Designing a minibinder against a Lactobacillaceae NAD(+) diphosphatase

This site on a Lactobacillaceae NAD(+) diphosphatase poses a problem of mixed chemistry. Aromatic and aliphatic side chains lie among charged groups and exposed backbone, so a binder must cover oily surface while finding partners for the polar groups it shields from water. Structures here are computed rather than measured, as is every verdict on whether a mutation helps, harms or leaves binding alone.

Target sequence: MPCRSCGHKIYPEISPVIVVAITNGDKILLTKFLTGYKKHALLSGYVEIGETLEDTIKREVSEEVGLSVHNIRYYSSQPRAFTHSLLMGFTAELDKDLAINLETDELSKAQWFERDNIPHDDKTLSLTWNMIEAFRNHEF

Starting minibinder, 80 residues: SSKELEEIANEFVSAMRNGDGRGHELARRLLSILSKMSPKDAKRAMKELLDFLREALEKHGVDNDDLTFLKLFLKEVRNQ

Each variant is made from the reference, the best design up to that point, and compared with it. Target residues are labelled as such; all others belong to the binder.

Does D20→E/F69→E give the target a stronger partner than the starting design?

Prediction: Yes, a stronger one, which becomes the reference. On helix 4, F69 lies against target V17, R80, T83, S85 and L87. Glutamate instead forms a salt bridge with target R80 and hydrogen bonds with target T83. Loop residue 20 stays peripheral, so these polar pairings are the likelier cause, though neither mutation is tested alone.

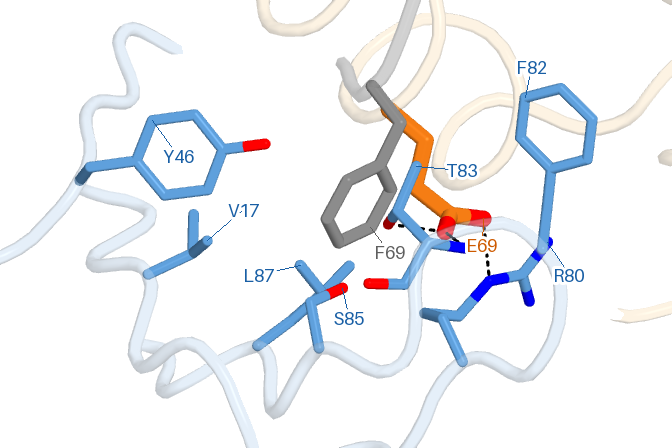
F69→E near target R80, F82 and T83, with the old side chain gray, the new one orange and target residues blue. Here and below, any dashes link polar atoms that lie close in one sampled model; some don't hold up in repeat predictions, and the text doesn't count them.

Would you keep the D63→S variant or drop it?

Prediction: Either way, binding doesn't shift, and the reference stays. Serine gives up this loop position's salt bridge to target R80, suggesting that the bridge is dispensable with other acidic residues nearby.

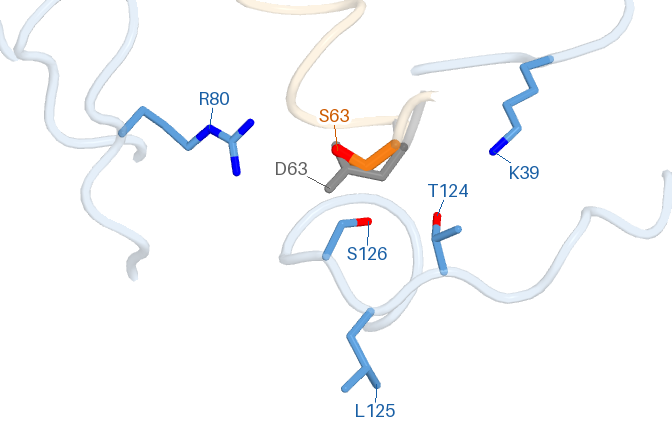
D63→S near target R80, T124 and S126.

What would you expect if H24→Y were applied to the binder?

Prediction: Roughly unchanged binding. On helix 2, histidine only grazes target T83 and H84, while tyrosine hydrogen-bonds to target S15 and the target T83 backbone. The added contacts bring no evident benefit.

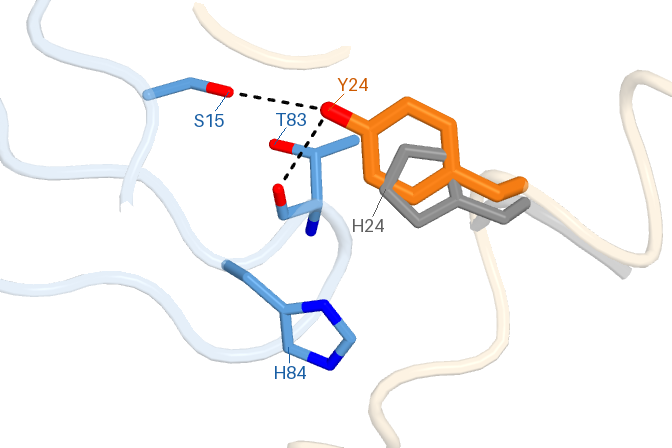
H24→Y near target S15, T83 and H84.

If we introduce E20→P/E58→R, should the binder improve?

Prediction: No, expect a decline. Proline meets target A81, but arginine on helix 3 loses most of glutamate's contact with target Y37. That loss or a stiffer loop could be responsible.

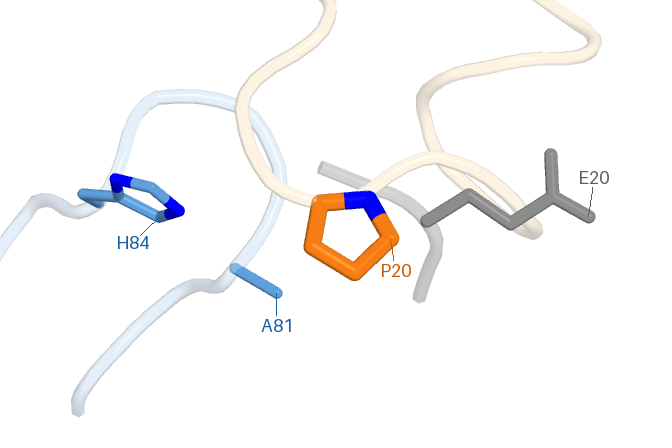
E20→P near target A81 and H84.

If the reference acquires L50→Y/R54→N, which way does binding move?

Prediction: Probably nowhere. On helix 3, tyrosine covers target L34 and L107 as leucine does, and residue 54 only skims the target in either form.

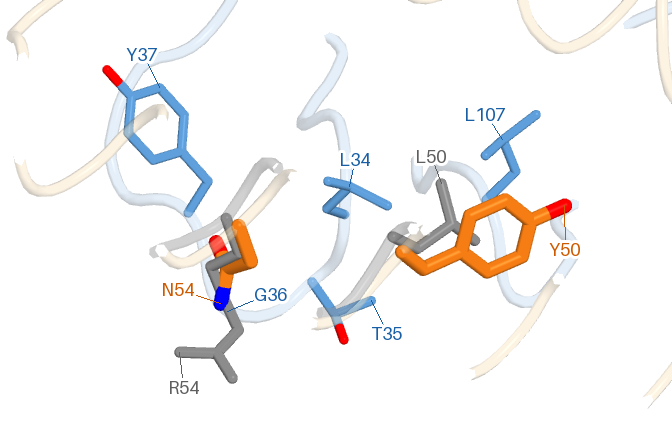
L50→Y/R54→N near target L34, Y37 and L107.

Does L57→K make a stronger partner than the reference?

Prediction: No, a weaker one. Lysine on helix 3 still touches target Y37, but L50 loses target L34, and K71 loses target F33 and S44. A charge may be poorly suited to this largely hydrophobic patch.

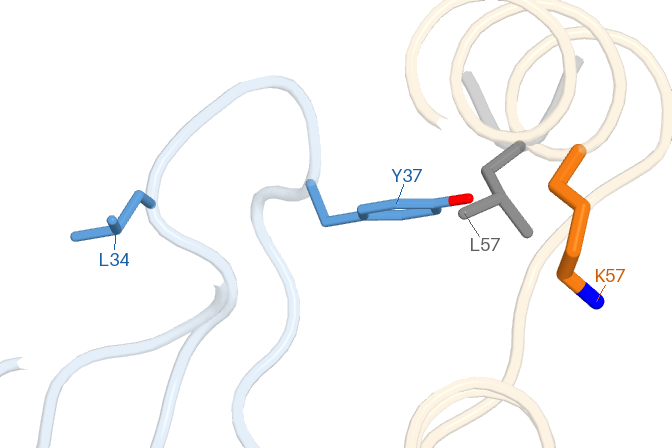
L57→K near target L34 and Y37.

Is R22→Y/T68→S one to keep or to drop?

Prediction: Drop it; binding suffers. Loop residue 22 and helix 4 residue 68 touch the target only lightly before and after. K71 loses its hydrogen bond to target S44, but other contacts form, leaving the decline without a clear explanation.

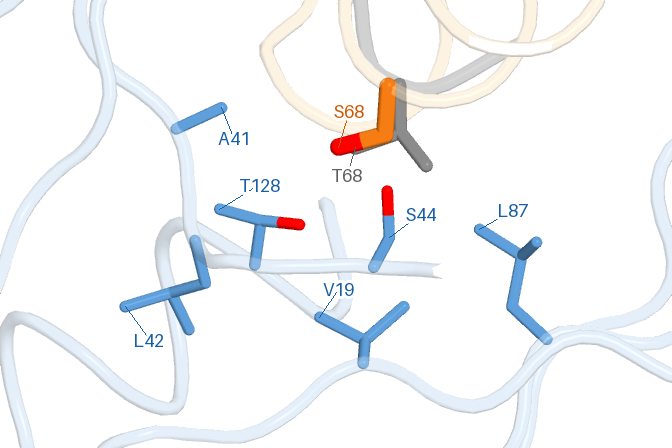
T68→S near target A41, S44 and T128.

What should we expect from E69→I/K71→F?

Prediction: About the same binding. On helix 4, isoleucine trades polar bonds for packing against target F82, T83 and L87. Phenylalanine gives up the hydrogen bond to target S44, keeps target F33 and adds target L107 and S108. New packing may offset the lost polar bonds.

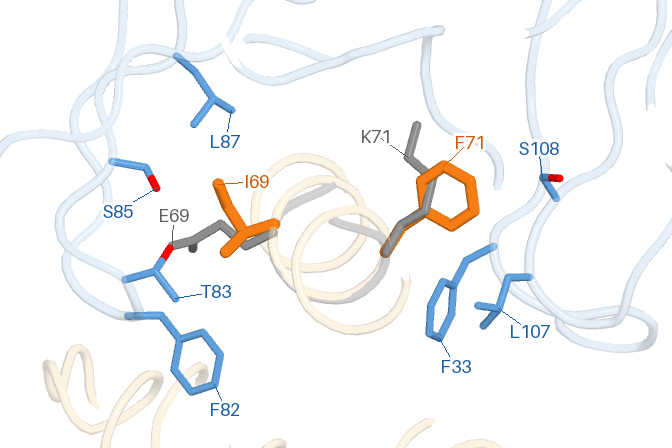
E69→I/K71→F near target F33, F82, L87 and L107.

Should E20→A/D65→K improve the binder?

Prediction: No, expect a large decline. Near the start of helix 4, D65 hydrogen-bonds to the backbone of target L127 and T128 and to the latter's hydroxyl. Lysine instead meets target K123 and T124, and neighboring D63 and N64 lose polar bonds too. Since residue 20 remains marginal, the charge reversal is the likelier cause.

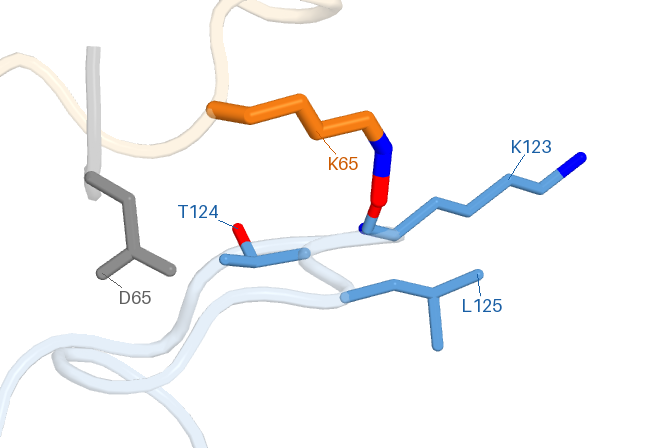
D65→K near target K123, T124 and L125, with the old binder laid onto the new pose.

In which direction would N64→S/L67→Q move binding?

Prediction: It probably stays flat. On helix 4, serine preserves asparagine's hydrogen bond to the target H40 backbone. Glutamine stays against target Y37, as leucine does, and bonds to the backbone of target F33 and K39, which may compensate for its polarity.

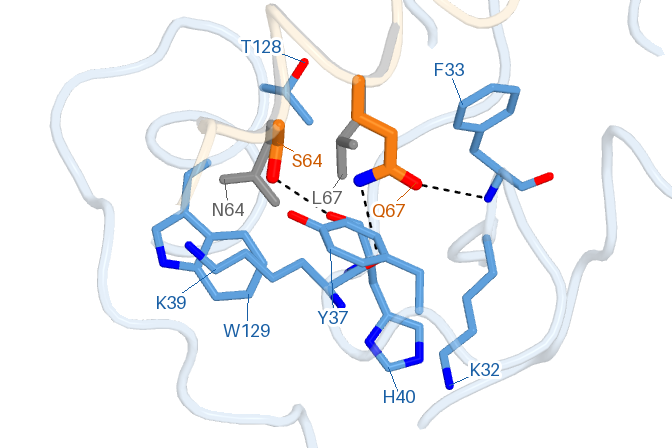
N64→S/L67→Q near target F33, Y37, K39 and H40.

Does the target gain a stronger partner with L57→M?

Prediction: Yes, and this variant becomes the reference. Leucine rests against target Y37, whereas methionine also reaches target F33 and L34. Lysine is long and flexible too, so the advantage seems to lie in combining reach with nonpolar character.

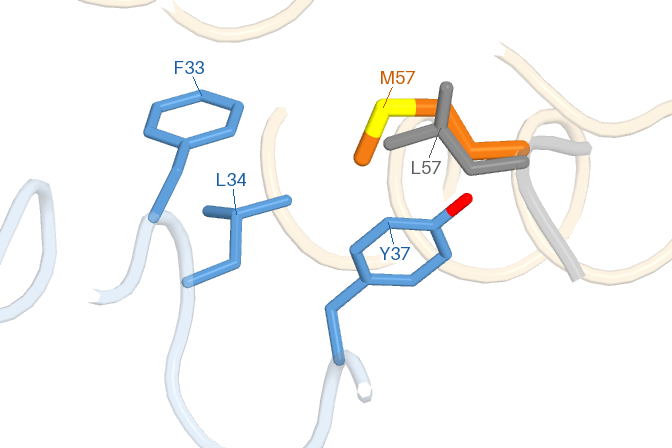
L57→M near target F33, L34 and Y37.

Would you keep or drop G21→P/L67→I?

Prediction: Either way, binding holds level, and the reference stays. Loop proline meets target H84, and isoleucine adds target F33 to leucine's contacts. Losses elsewhere, including the D63 bridge to target R80, may cancel these additions.

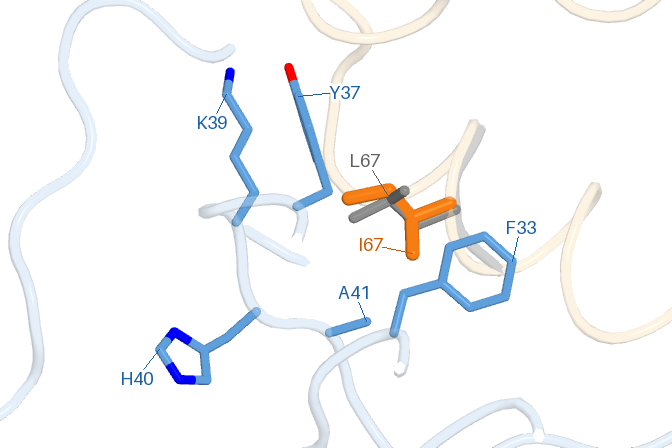
L67→I near target F33, Y37 and K39.

What would you expect of a binder carrying G21→L/N64→I?

Prediction: Much weaker binding. N64 hydrogen-bonds to target D121 and the target H40 backbone while nestling against target T128 and W129. Isoleucine has no polar side-chain atoms and makes only a backbone bond to target K39. This loss plausibly dominates, although L21, now against target T83 and H84, may also contribute.

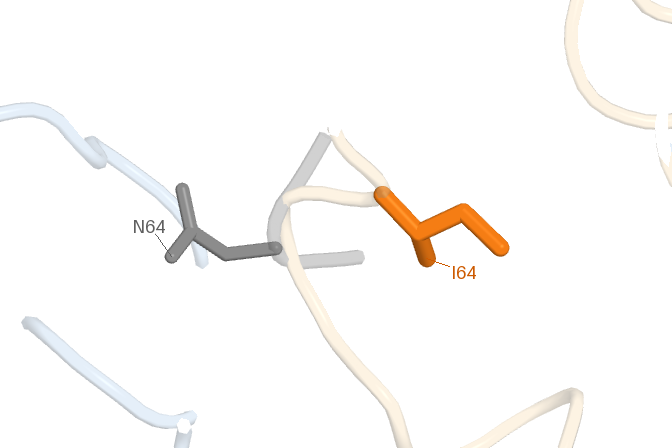
N64→I, with the old binder laid onto the new pose.

If we introduce N64→S/L70→A, is improvement likely?

Prediction: No, expect no meaningful change. Serine loses target D121 and W129 but again holds the target H40 backbone, suggesting that this bond matters most at position 64. On helix 4, alanine retains leucine's contact with target F33.

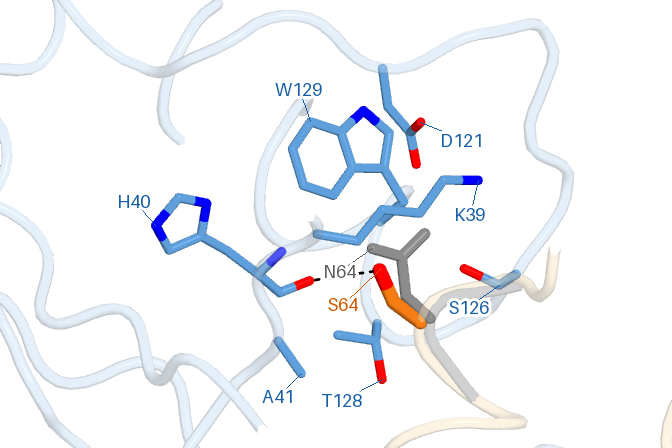
N64→S near target H40, D121, T128 and W129.

Where does binding go if the reference acquires L50→Y alone?

Prediction: Most likely nowhere. Both side chains lie against target L34, E106 and L107, so the ring appears to add little.

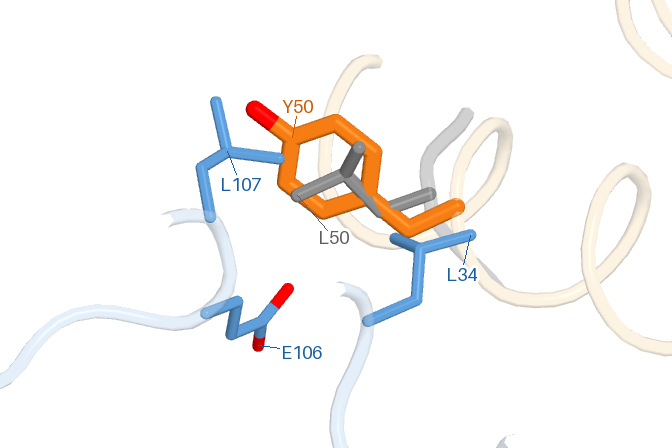
L50→Y near target L34, E106 and L107.

Does K47→Y/R54→V offer the target a stronger partner?

Prediction: No, an equivalent one. Tyrosine turns a glancing contact with target E106 into a hydrogen bond, while valine exchanges a bond to the target T35 backbone for contact with target L34. M57 loses target F33 and L34, so gains and losses may balance.

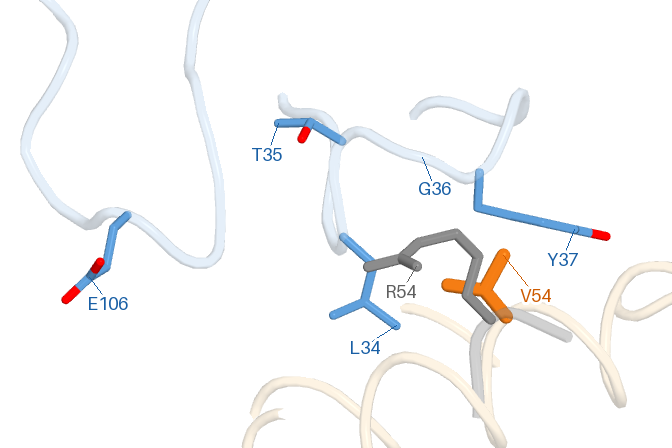
R54→V near target L34, T35 and Y37.

Should L50→W/L70→W be kept or dropped?

Prediction: Drop it; binding weakens. W50 shifts from target L34 and E106 toward target F33 and T35, and W70 adds target Y37 to its contact with target F33. M57 loses target F33 and L34, suggesting that the bulky rings crowd this patch, though the previous variant tolerates that same loss.

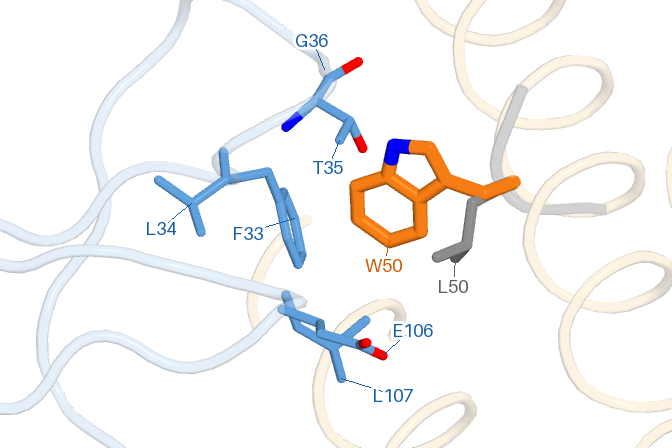
L50→W near target F33, L34, T35 and L107.

What would you expect if F12→M/D66→S were applied?

Prediction: Much stronger binding, making this the reference. On helix 1, methionine keeps phenylalanine's contact with target F82. On helix 4, serine replaces a salt bridge to target R80 with a hydrogen bond, while elsewhere G21 and H24 engage target H84. Less crowding of negative charge or a better fit around target F82 could explain the gain, but the mutations are not tested separately.

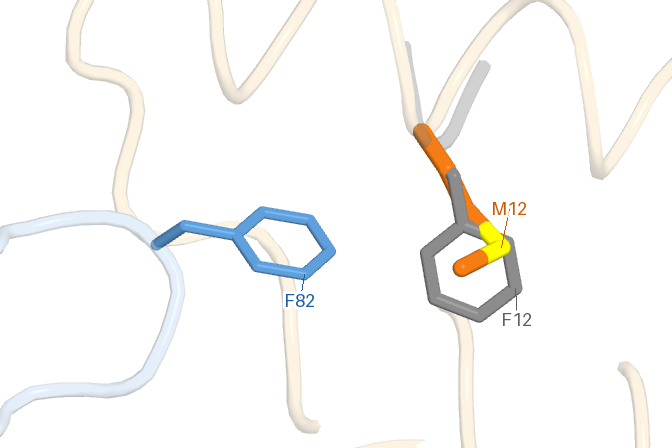
F12→M near target F82.

The best design overall carries F12→M/D20→E/L57→M/D66→S/F69→E. It is predicted to bind far better than the start, and its interface is modelled with confidence.

Final sequence: SSKELEEIANEMVSAMRNGEGRGHELARRLLSILSKMSPKDAKRAMKELLDFLREAMEKHGVDNDSLTELKLFLKEVRNQ

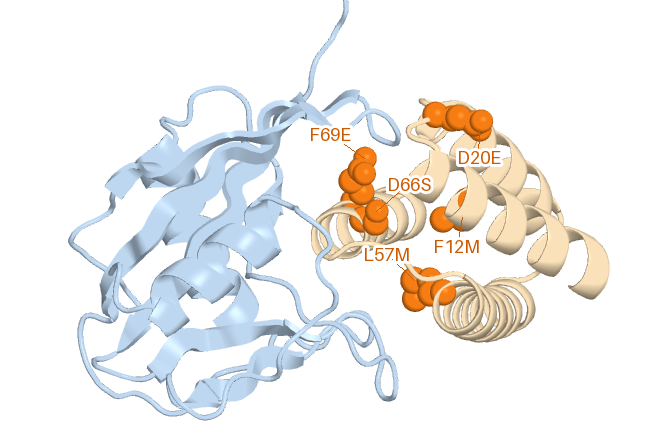
The final complex, with the target pale blue, the binder pale orange and side chains that differ from the start as orange spheres.

The predictions favor a polar anchor on helix 4: aspartate at 65 for target L127 and T128, and asparagine or serine at 64 for the target H40 backbone. Around target R80, they favor glutamate at 69 and serine at 66, though each arrives with another mutation, and isoleucine at 69 does about as well when paired with F71.

Beside this anchor, the favored side chains are nonpolar: methionine at 57 against target F33 and Y37, and M12, A15 and M16 around target F82. Positions 24, 50, 54, 63 and 67 tolerate some substitution without gain. The predictions argue against lysine at 57, paired tryptophans at 50 and 70, E20→P/E58→R and R22→Y/T68→S, and most strongly against the variants that put lysine at 65 or isoleucine at 64.